A phenylalanine on a loop, next to the edge of a β-sheet, was the landmark of this site. It belonged to a nucleotide-binding universal stress protein of the UspA family from Selenomonadales, the target for a 63-residue minibinder. Every structure and binding outcome here came from a prediction model, and none from an experiment.

The target sequence was: MDQPDTKSCIQYKQILVPIDGSENSCRAIAAAVDMAELSQATISILYILTFSQQTPLQKQIHGDKVPHEVRSNPVAFAKSMLKDAGKLIPKHIPRHTYYEIGEPGIAITDFAQRNHYDVIVIGSRGLNFLSGIWQGSVSKYVTANAQCSVLIIK

The starting binder was: MKKLRYRMIIKDGDEQVNVTFKSAEQLRILVKAIKEDPDITILEIYAENENGEIVEYLERYLL

Backbone model:
Amino acid sequence: MDQPDTKSCIQYKQILVPIDGSENSCRAIAAAVDMAELSQATISILYILTFSQQTPLQKQIHGDKVPHEVRSNPVAFAKSMLKDAGKLIPKHIPRHTYYEIGEPGIAITDFAQRNHYDVIVIGSRGLNFLSGIWQGSVSKYVTANAQCSVLIIK
Amino acid sequence: MKKLRYRMIIKDGDEQVNVTFKSAEQLRILVKAIKEDPDITILEIYAENENGEIVEYLERYLL
Repeated sequence: MDQPDTKSCIQYKQILVPIDGSENSCRAIAAAVDMAELSQATISILYILTFSQQTPLQKQIHGDKVPHEVRSNPVAFAKSMLKDAGKLIPKHIPRHTYYEIGEPGIAITDFAQRNHYDVIVIGSRGLNFLSGIWQGSVSKYVTANAQCSVLIIK
Repeated sequence: MKKLRYRMIIKDGDEQVNVTFKSAEQLRILVKAIKEDPDITILEIYAENENGEIVEYLERYLL
């Protein structure tokens, strides 16, 4: 056998890209596209609806106003966001979109394990504002707890 | 760690969606919000241990 054995090389065939609805999602998607071009991988985009976005007008959501679109139909909002994110992926790359509800770090790591992703490509607290859902340590939690490779996009 | 993990399985159209939560308060918020959406059905609510074994079904909170 004159060709390298692909079992002995790291290949990312199933790439998970969690998004949070902020501008930083585009950078993570772009990196995943570059990886998928090299490895002919499938890209899955995952949006996590968090309680701070899904909570009705409850007293404990101080200072955190839920956007009108999220309050009126949070599932439709998530699906619209996933559709827009999917448009950033060239048509020749197989892609899927998913949403789940919960705490982002936990939901992302569970989703990746349950569905056997090879790598999670996730944005960090970068130079673009992290004013959205993923404040603080989501990427840190995912790095510490995921059972697959994690690529942090800064 | 010997913490229970809480899960809810919902159906949205033809898809099953996993939901995780940490507290009874979050569960009450979830149930109220989901029941207001006629396209979503709650299938299961349960707690599992660190080994993935179900230790308690929580459907009583659907009442």

At the outset, the binder's second strand lay along the target's sheet, with N18 and T20 making backbone hydrogen bonds to target I101. From its first strand, R7 and D12 formed salt bridges with target D110 and K79. From its first helix, Q26 and L30 rested against that phenylalanine, target F51. Each mutant was built on the current lead and compared with it.

We begin with D12E+F21Y+L30W, which was inferior by the score. Binder D12 had held target K79 and Y99, L30 had touched F51, and F21 had no stable contact. The mutant could not be placed reliably on the target, so no single swap could be blamed.

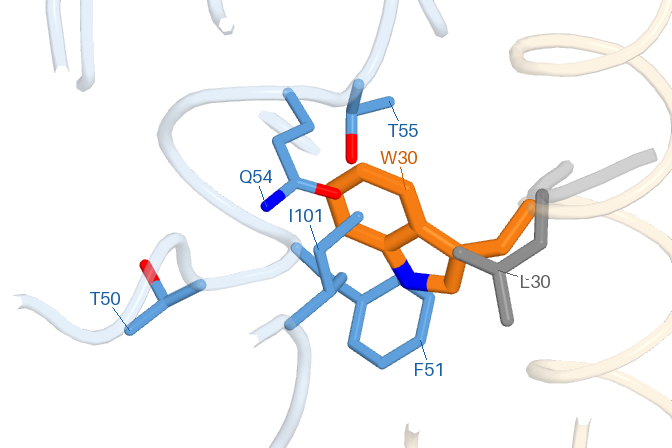
L30W, overlaid on the earlier pose near target F51, Q54 and I101, with the old side chain gray, the new one orange and target residues blue. The close-ups each come from a single predicted structure, whose polar contacts are dashed; the description keeps to bonds found in a majority of the models.

L30F alone was predicted to impair binding. Leucine had sat against target F51, and with phenylalanine the docking became uncertain. Two aromatic rings can pair well, but perhaps this spot had too little room for a rigid ring.

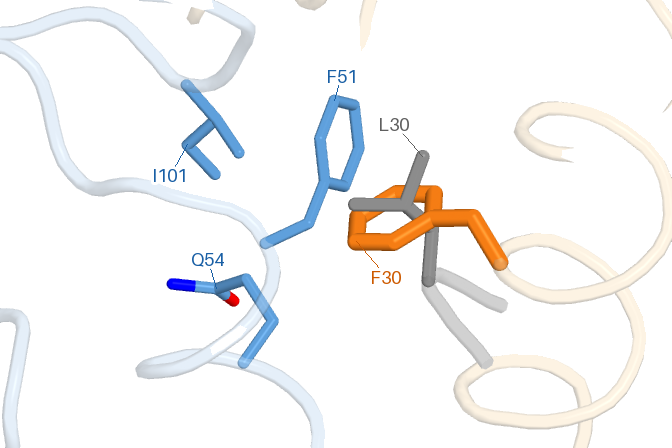
L30F with target F51, Q54 and I101.

N18H was superior by the score and became the current lead. On the binder's second strand, asparagine had leaned on target E100 and R114. Histidine kept the backbone pairing with I101 and added hydrogen bonds to R114 and, through backbone, to E100. Its ring can both pack and hydrogen-bond, which plausibly suited this polar patch. The pose also shifted, and binder L30 reached target I101.

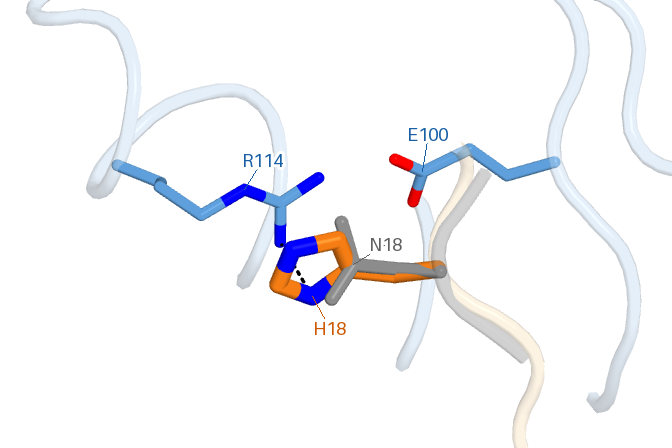
N18H with target E100 and R114.

E15K+V17Q was predicted to impair binding severely. On the same strand, E15 had only grazed target Y98, while V17 had lain against Y99 and E100. No dependable pose remained. Losing a nonpolar, strand-favoring valine beside a tyrosine was one possible cause, though the charge reversal could also have mattered.

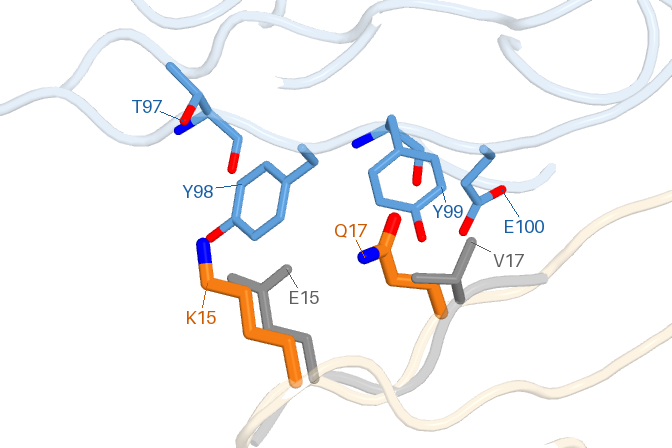
V17Q and E15K, overlaid on the earlier pose near target Y98, Y99 and E100.

V19A+T20I+F21L, further along that strand, was far superior by the score, and all three swaps were carried forward. Alanine still touched target I101, as valine had. Isoleucine kept threonine's backbone bond to I101 and added contact with I106 and D110 on a target helix. F21 had by then been resting on target F51, but leucine merely brushed it, and binder L30 lost touch with it. The new nonpolar contact at position 20 was an attractive explanation, although the credit belonged to the trio.

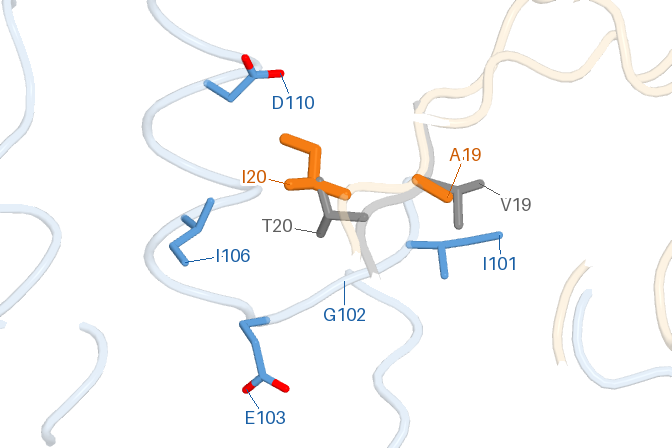
T20I and V19A with target I101, I106 and D110.

H18F+L30V was inferior by the score. Phenylalanine kept the pairing with target I101 and lay against E100 and R114, but histidine's hydrogen bond to E100 disappeared. In the binder's helix, valine touched both F51 and I101, where leucine had touched only I101. Binder A33 also reached F51, while Q26 left it to hydrogen-bond with target E103. These gains may not have made up for a purely nonpolar ring between charged residues.

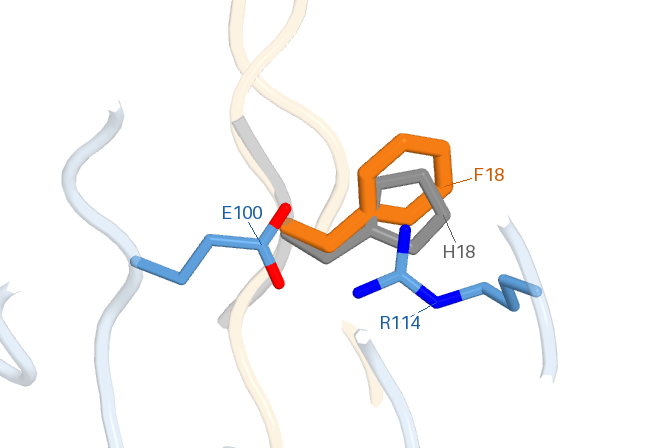
H18F with target E100 and R114.

With R5K+A19I, predicted binding fell sharply, and the model found no convincing placement. R5, on the binder's first strand, had hardly touched target I106 and D110, whereas A19 sat directly against I101. Isoleucine may have crowded the strand pairing, though valine had fitted earlier and the R5K swap was not tested separately.

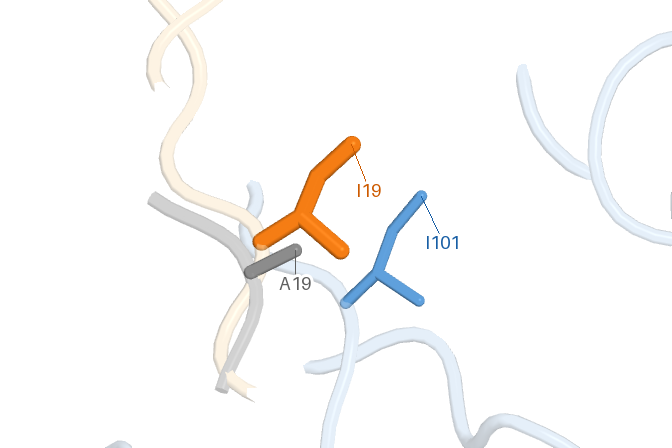
A19I with target I101.

E15Q+I20M was predicted to impair binding. Glutamine made closer contact with target Y98 than glutamate had, and gained a hydrogen bond to the backbone of T97. Methionine preserved the backbone bond to I101 but gave up isoleucine's contact with I106 and D110. That loss suggested that a compact, branched side chain filled position 20 better than a flexible one.

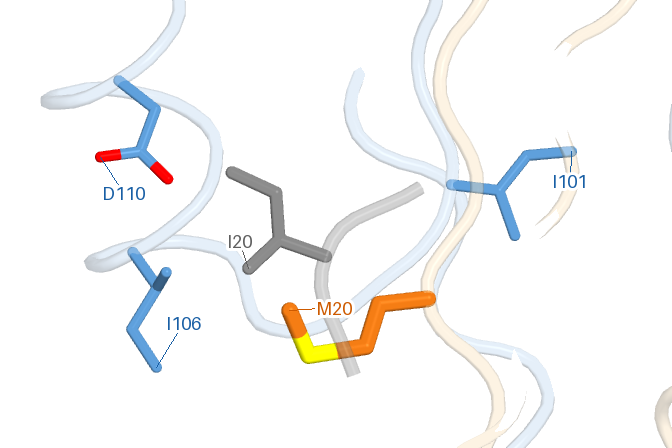
I20M with target I101, I106 and D110.

A19K+I20A+K22R was far inferior by the score, with no trustworthy pose. It put a long, charged side chain where alanine had met target I101, and trimmed the one that had reached I106 and D110. It also replaced the loop lysine that had formed a salt bridge with target E103. Since arginine kept that charge, the two strand swaps seemed the likelier culprits.

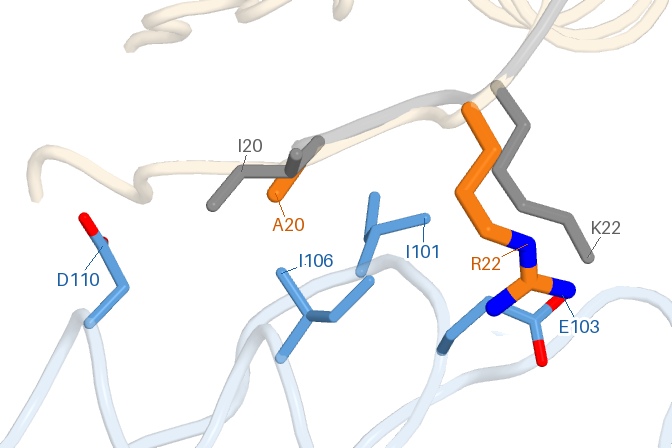
I20A and K22R, overlaid on the earlier pose near target I101, E103, I106 and D110.

R7Q+D37N was predicted to weaken binding greatly. Binder R7 had formed a salt bridge with target D110, despite lying near the positive R114, and loop residue D37 had just skimmed target N73. Neither replacement kept a lasting contact. The broken salt bridge was the more probable cause, as neutral glutamine could not supply the charge pairing.

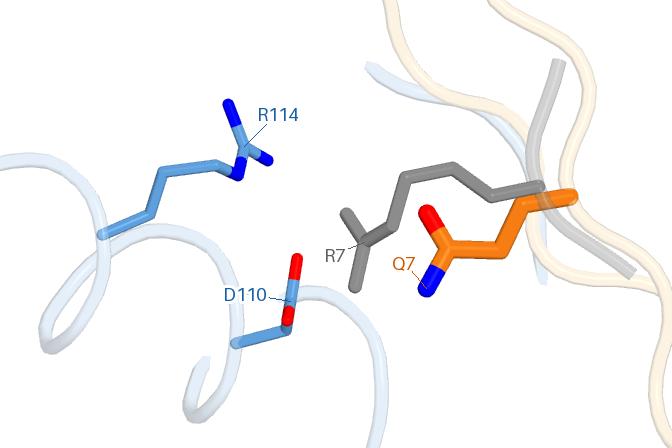
R7Q with target D110 and R114.

K22D left the score essentially unchanged, and the current lead stayed. Lysine's salt bridge with target E103 gave way to two negative charges side by side. That ought to have been unfavorable, so the contacts did not explain the result. Perhaps water and a mobile loop softened the repulsion.

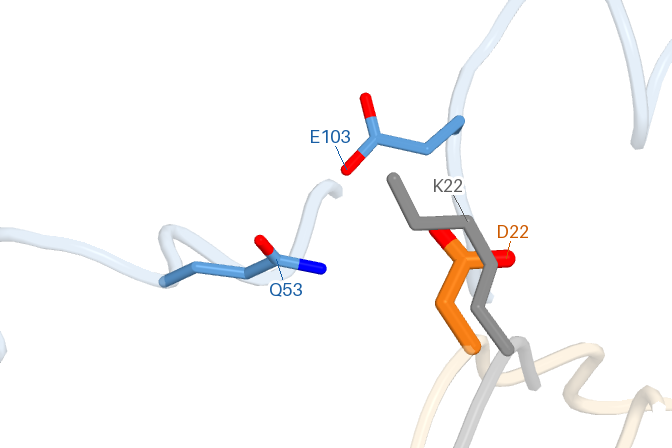
K22D with target Q53 and E103.

L21A+I29F was inferior by the score. Alanine, like leucine, made only glancing contact with target F51. In the binder's helix, I29 had rested on F51, but phenylalanine merely brushed target S52, while binder L30 regained F51. Shrinking one side chain while enlarging another may have unsettled the fit around that ring.

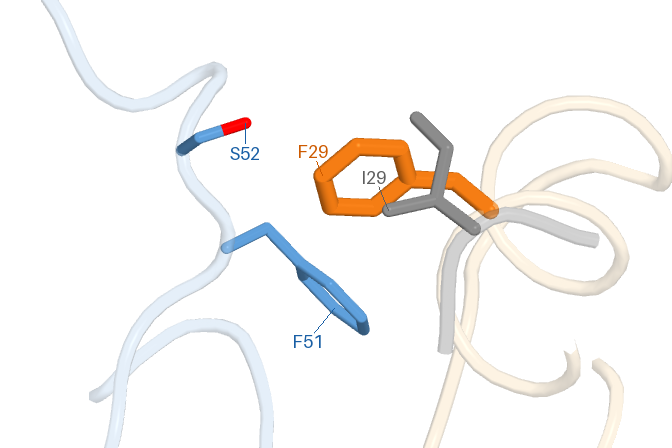
I29F with target F51 and S52.

I29F+I40L was predicted to improve binding, and both swaps entered the current lead. This time F29 lay against target F51, as isoleucine had, and binder L30 joined it. In a binder loop, I40 had sat on target V75, whereas leucine only grazed V75 and Y99. The same I29F swap had thus fared differently in different company. Its ring may have needed L21 or L40 to settle onto F51.

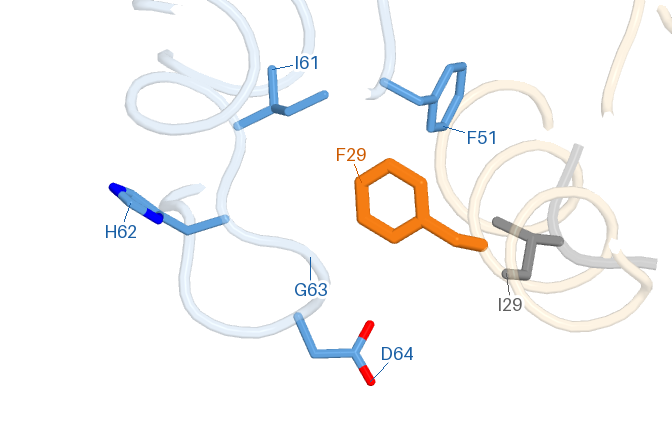
I29F with target F51, I61 and H62.

K22D, made on this new background, was again about level by the score and was not kept. The salt bridge with target E103 vanished, and aspartate found no regular partner. Evidently that bridge contributed little to predicted binding.

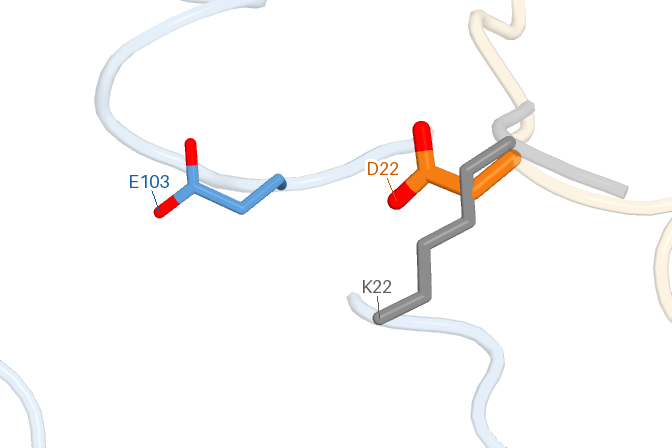
K22D with target E103.

D12T was far inferior by the score. On the binder's first strand, aspartate had made a salt bridge with target K79 and a hydrogen bond to Y99. Threonine managed only a hydrogen bond to K79. Because this swap came alone, it argued strongly for a carboxylate here, able to engage both the lysine and the tyrosine.

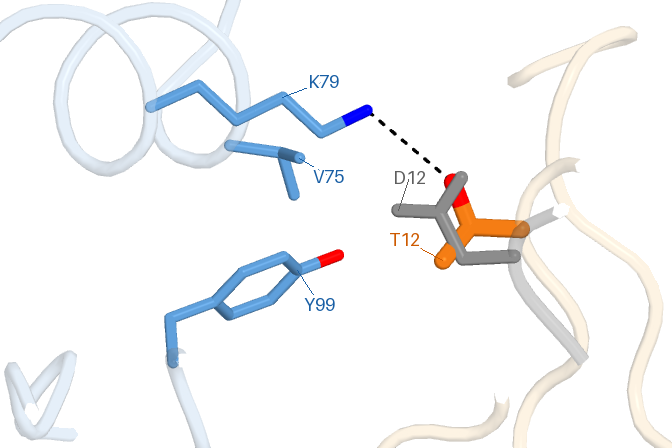
D12T with target V75, K79 and Y99.

R5H+D12E+H18Q was predicted to impair binding. Histidine lost R5's faint contact with target I106 and D110. Glutamate kept aspartate's bonds to K79 and Y99 and also leaned on the tyrosine. Glutamine preserved the bonds to E100 and I101 and still touched R114, but lacked H18's hydrogen bond to it. That loss may have mattered, though the three swaps could not be separated.

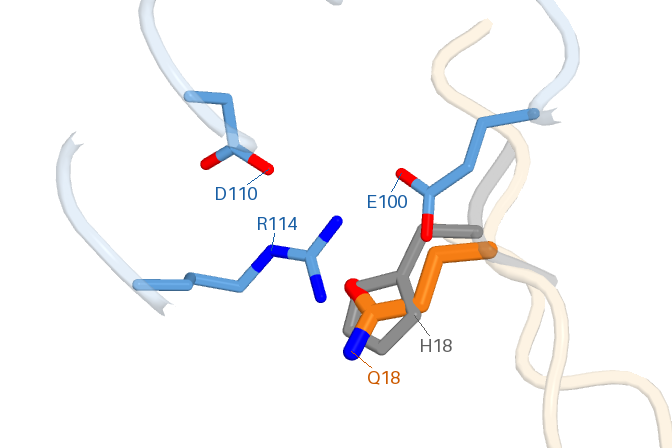
H18Q with target E100, D110 and R114.

The best design overall therefore carried N18H+V19A+T20I+F21L+I29F+I40L. It was far superior to the start by the score, and its interface was predicted with confidence.

Its sequence was: MKKLRYRMIIKDGDEQVHAILKSAEQLRFLVKAIKEDPDLTILEIYAENENGEIVEYLERYLL

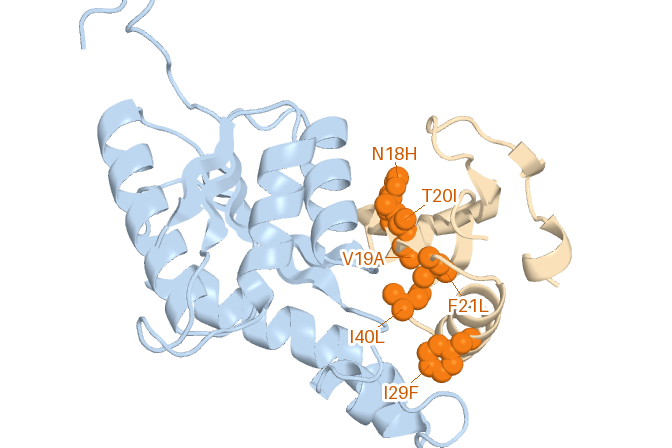
The final complex, with the target pale blue, the binder pale orange and the side chains that differ from the start as orange spheres.

So what did this target want? The predictions favored a binder strand paired with target I101 through the backbone of positions 18 and 20. Along it, they favored valine at 17 against Y99, histidine at 18 between E100 and R114, a small residue at 19, and isoleucine at 20 against I106 and D110. They favored charged anchors on the neighboring strand, with arginine at 7 for target D110 and an acid at 12 for K79 and Y99. Around target F51 they favored a largely nonpolar cradle of binder L21, Q26, F29 and L30, with F29 accepted alongside L40. The charge at position 22 mattered little.

The clearest things to avoid, by these predictions, were losing the acid at 12 and putting an aromatic ring at 30. On evidence from combined swaps only, they also disfavored neutralizing position 7, making 17 polar, replacing the histidine at 18, placing long or bulky side chains at 19, and giving up the isoleucine at 20.